Substitutions in a nanobody against a Paenibacillus DUF2004 protein

The target is a DUF2004 domain-containing protein from Paenibacillus: MTLFEELVNLLGNNVEIATIEGTEKLFQAFVEKYPVTRWGRIDWGVLKEKYETASIEGAAEIIDTKLKNSRLQKVNVLWNYSDAPSVQVELDQVINFIDDFITVGSDTWIVGLDFSFVIEFFHEGEITLGFLSL

The starting binder is a nanobody (VHH): QVQLQESGGGLVQAGGSLRLSCAASGTISSSTNMGWYRQAPGKQREWVAGILPGGITVYADFVKGRFTISRDNAKNTVFLQMNSLKPEDTAVYYCNREDPLEERALDPWGKGTQVTVSS

The target site combines a helix (E24, F27, Q28, V31), a loop from V36 to G40, the stretch from N80 to D83, and nearby W109 and H123. The binder's CDR1 loop lies beside target Y81 to D83, CDR2 meets the helix, and CDR3 reaches R38, W39, Y81 and H123. Binder framework residues Y37 and W47 also contact target R38.

Structures and outcomes here are computed, so every change in binding is a prediction and not a measurement. Numbering is sequential along each chain. Each mutant is made from, and compared with, the best binder so far, called the reference.

The first mutant combines G55H and D99M. Binder G55 makes a backbone hydrogen bond to target Q28, while D99 grazes target W39. Predicted binding is reduced. H55 rests against target E24 without the Q28 bond, and the binder shifts, losing contacts with target Y81 and S82. Histidine may be too bulky here, although D99M could also be responsible.

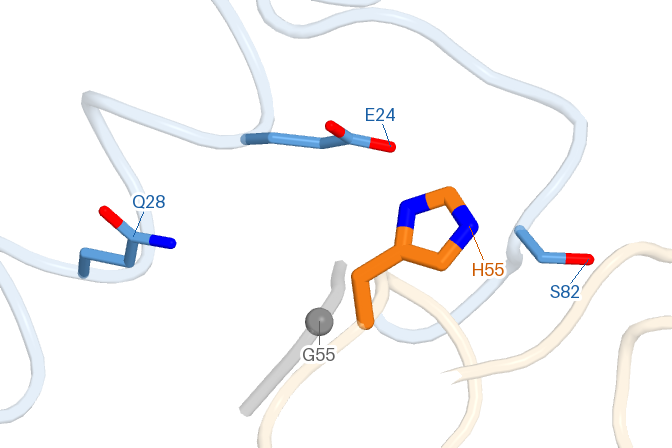
G55H, with the old side chain in gray, the new one in orange and target E24, Q28 and S82 in blue. Here and below, any dashes link polar atoms that lie close in one sampled model; the text goes by what most predictions agree on, which may be fewer bonds.

Next come E98P and D99E. Binder E98 forms a salt bridge with target R38 and lies against W39, which binder D99 only brushes. The modelled interface deteriorates sharply, and no reliable pose emerges. Proline removes the charge and constrains the backbone, either of which could unsettle CDR3.

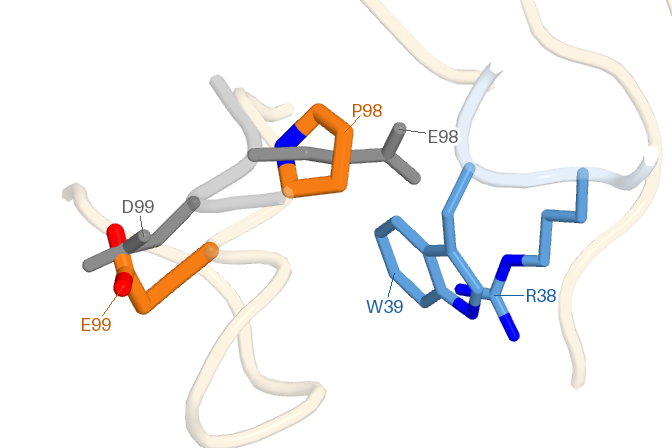
E98P and D99E overlaid on the reference pose, with target R38 and W39.

G55S alone replaces the glycine whose backbone bonds to target Q28. Predicted binding is improved, and this mutant becomes the reference. Serine keeps that bond and adds no partner, so the contacts do not explain the gain.

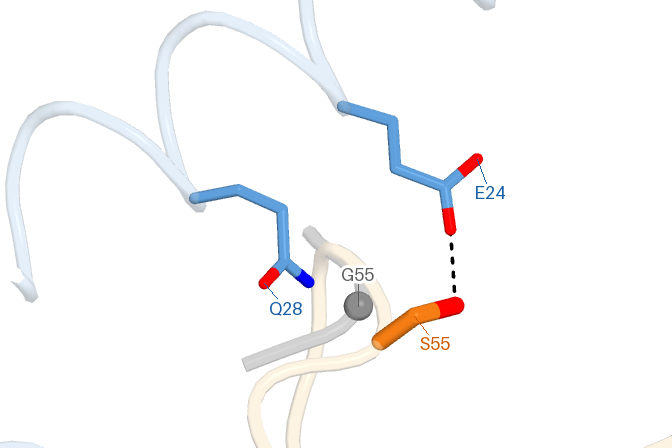
G55S beside target E24 and Q28.

P53F and G54A change neighbouring CDR2 residues. P53 touches target Y81, and G54 makes a backbone hydrogen bond to target Q28. The modelled interface improves, and both substitutions are carried forward. F53 nestles among target F27, G40, N80, Y81 and W109, while A54 keeps the bond and adds contact with target E24 and F27. Covering this aromatic patch probably outweighs the accompanying loss of some CDR1 contacts, though the credit cannot be divided.

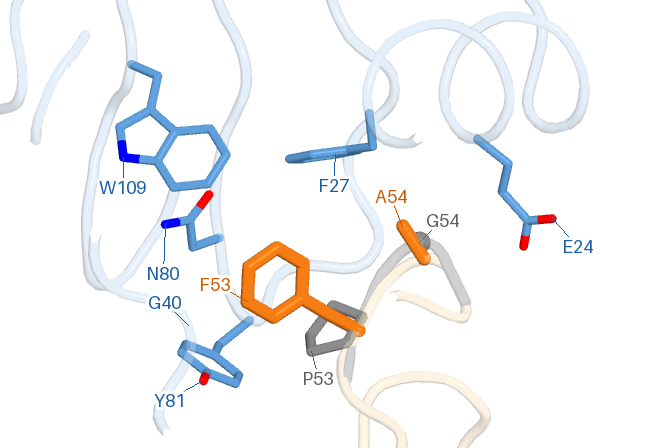
P53F and G54A among target E24, F27, G40, N80, Y81 and W109.

S55N is paired with L101I. Binder S55 holds the backbone bond to target Q28, and L101 leans on target H123. Predicted binding is improved, making this the new reference. N55 retains the Q28 bond and adds a hydrogen bond to target E24, while I101 stays against H123. The added bond is a plausible cause, but neither substitution is tested alone.

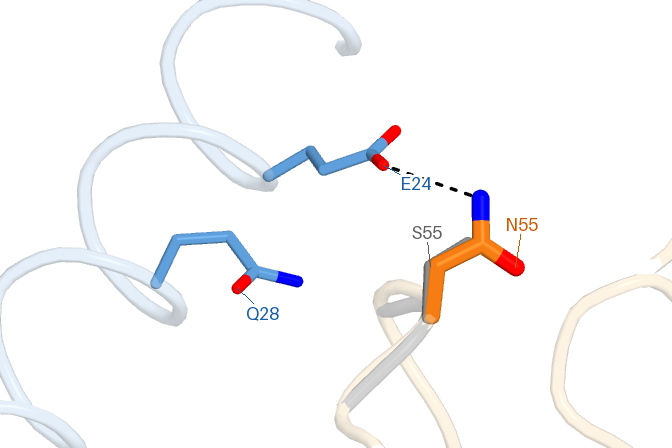
S55N with target E24 and Q28.

V58Y and E98V both alter partners of target R38: V58 sits against it, and E98 supplies the salt bridge while touching target W39. Predicted binding is greatly reduced, and the binder cannot be placed with confidence. Loss of the charge pair, crowding by tyrosine, or both may be the cause.

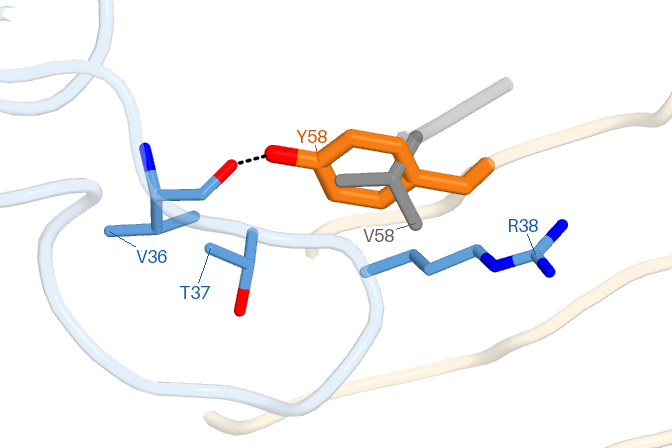
V58Y near target V36, T37 and R38.

F53W enlarges the binder ring that sits among target F27, G40, N80, Y81 and W109. Predicted binding is essentially unchanged, and the reference keeps F53. Tryptophan reaches the same residues except W109, suggesting that the patch tolerates a larger ring without rewarding it.

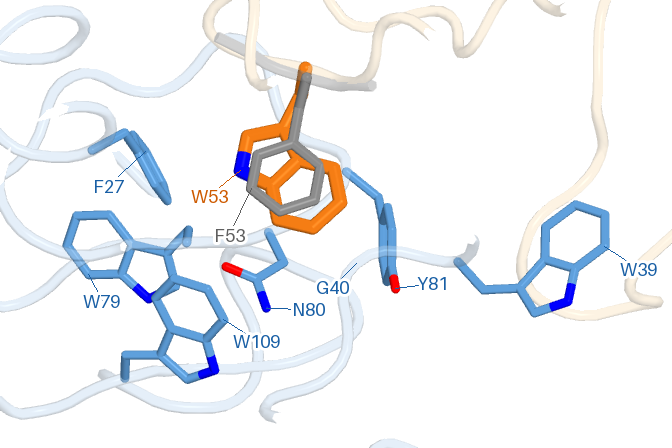
F53W amid target F27, G40, N80, Y81 and W109.

Another mutant carries A54N and D99W. Binder A54 touches target E24 and F27 and bonds to Q28, whereas D99 skims target W39. The modelled interface deteriorates markedly. N54 retains only F27, and W99 finds no stable partner. Binder F53 also loses target G40 and Y81, and binder S31 loses a hydrogen bond it makes to target D83 in the reference. Position 54 may have little room against the helix, though the tryptophan could contribute.

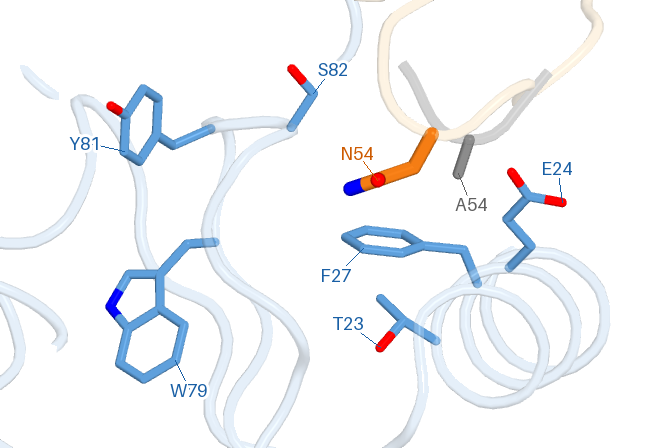
A54N with nearby target residues, including E24, F27 and Y81.

L52V shortens a binder leucine that lightly touches the target loop from T37 to G40. Predicted binding is strongly reduced. V52 settles against target G40, binder F53 trades target N80 and Y81 for V36, and the CDR1 contacts rearrange. Despite its faint contacts, leucine seems to help position its aromatic neighbour.

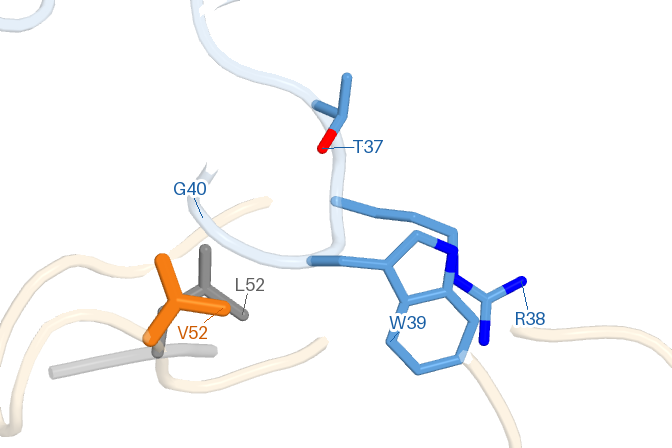
L52V beside target T37, R38, W39 and G40.

N33D and N55L replace two binder asparagines. N33 lies against target Y81, and N55 hydrogen-bonds to target E24 and Q28. The result is a large reduction in predicted binding. D33 has no lasting contact, while L55 touches target E24 and F27 and keeps only the backbone bond to Q28. Leucine's side chain cannot donate a hydrogen bond, and aspartate adds a charge beside an aromatic ring, so either might be costly.

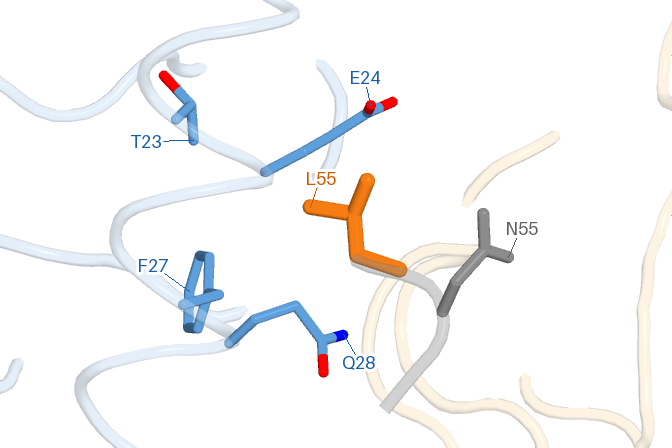
N55L with target T23, E24, F27 and Q28.

R104T changes a CDR3 arginine in glancing contact with target W39. Predicted binding stays about the same, and the reference stands. Threonine touches W39 just as lightly, and binder F53 loses target W109. The arginine's charge appears to contribute little.

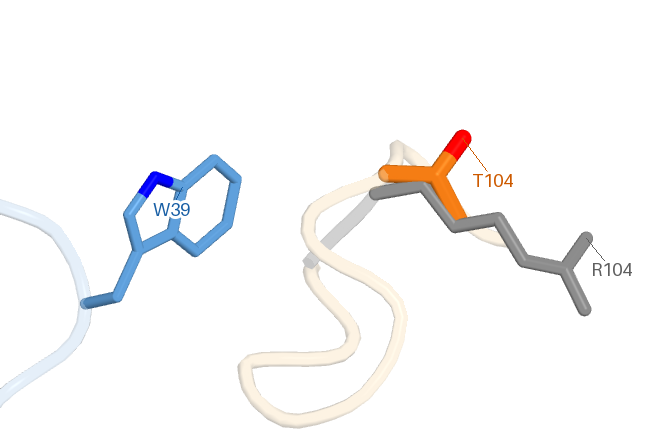
R104T near target W39.

L52A and R104F alter two lightly engaged residues, L52 along target T37 to G40 and R104 beside target W39. The modelled interface deteriorates severely, leaving no dependable pose. Given the effect of L52V alone, losing the leucine is the likelier cause, but F104 is not ruled out.

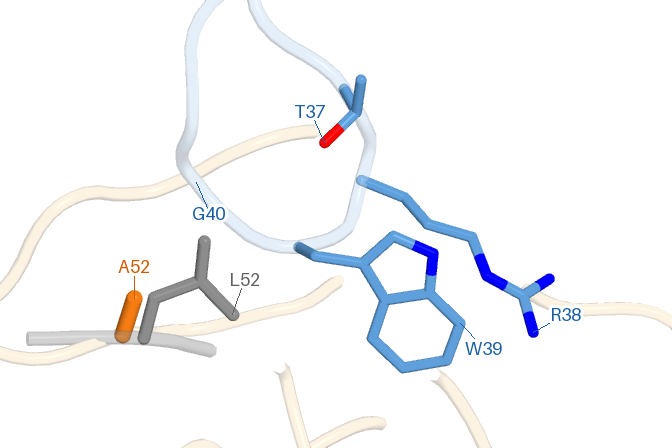
L52A alongside target T37, R38, W39 and G40.

L52Q puts a polar side chain where leucine brushes that same target loop. Predicted binding is reduced. Q52 hydrogen-bonds to the backbone of target T37 and R38, but binder F53 loses target G40 and W109. The new bonds apparently do not compensate for disturbing the ring's seat.

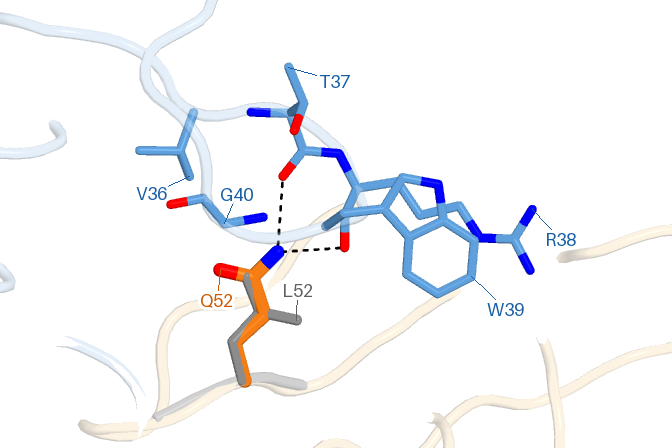
L52Q with the target loop from V36 to G40.

E98Y comes with I101E. Binder E98 pairs with target R38 and touches W39, while I101 rests on target H123. Predicted binding is much reduced. Y98 keeps W39 and bonds to the R38 backbone, but the salt bridge is gone. E101 keeps H123 and adds a hydrogen bond to target S106. The missing charge pair would fit all the mutants at position 98, although partly burying a glutamate at 101 may also carry a cost.

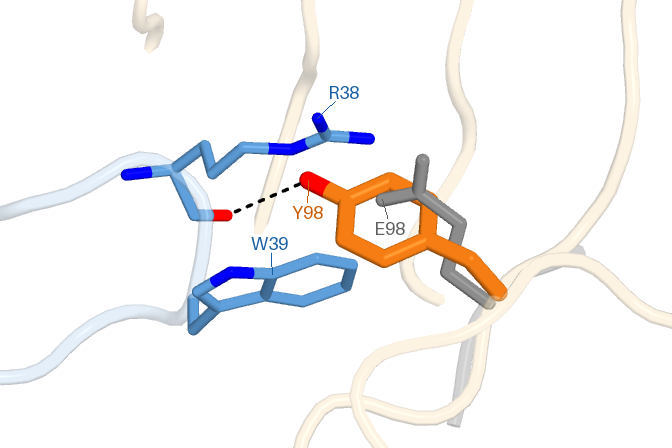
E98Y beside target R38 and W39.

I56F is combined with D99E. Binder I56 fits against target F27 and V31, and D99 grazes target W39. The modelled interface deteriorates greatly, with no trustworthy placement of the binder. Phenylalanine may be too large for this helix face, but D99E also appeared in an earlier mutant that lost its pose.

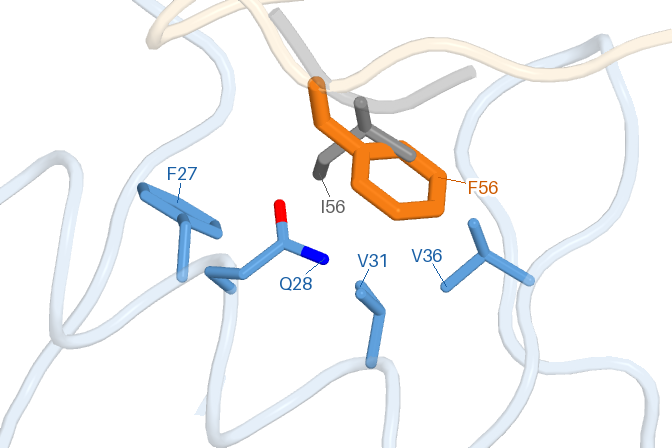
I56F near target F27, Q28, V31 and V36.

The best design overall carries P53F, G54A, G55N (by way of serine) and L101I. Its interface is confidently modelled, and predicted binding is greatly improved over the start.

Its sequence is: QVQLQESGGGLVQAGGSLRLSCAASGTISSSTNMGWYRQAPGKQREWVAGILFANITVYADFVKGRFTISRDNAKNTVFLQMNSLKPEDTAVYYCNREDPIEERALDPWGKGTQVTVSS

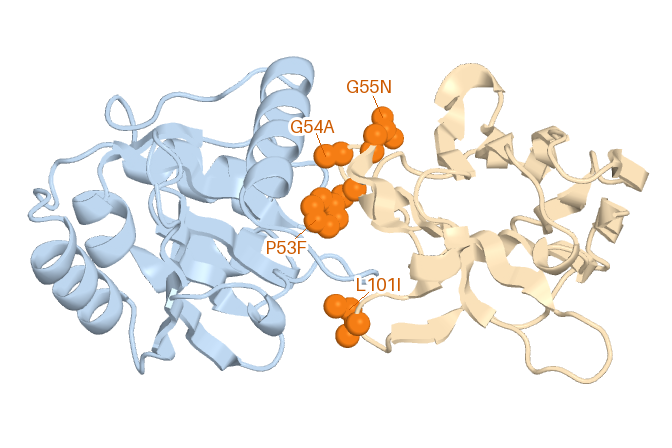
The whole final complex, with the target in pale blue, the binder in pale orange and side chains that differ from the start as orange spheres.

Against this target, the predictions favor a closely fitted CDR2. That means an aromatic residue at binder position 53 for target F27, Y81 and W109, with phenylalanine sufficient, and leucine beside it at 52. Along the target helix they favor a small alanine at 54, a compact polar residue at 55, such as asparagine bonding to target E24, and isoleucine at 56. Around target R38, they favor keeping binder E98 for the salt bridge, supported by Y37, W47 and V58. An aliphatic residue at binder 101 covers target H123, while binder S31 and N33 meet target D83 and Y81.

The clearest thing to avoid is replacing binder L52. The predictions also disfavor removing the charge at 98, enlarging 54, 56 or 58, placing histidine or leucine at 55, adding acids at 33 or 101, and changing D99, although each of these cautions rests on paired substitutions.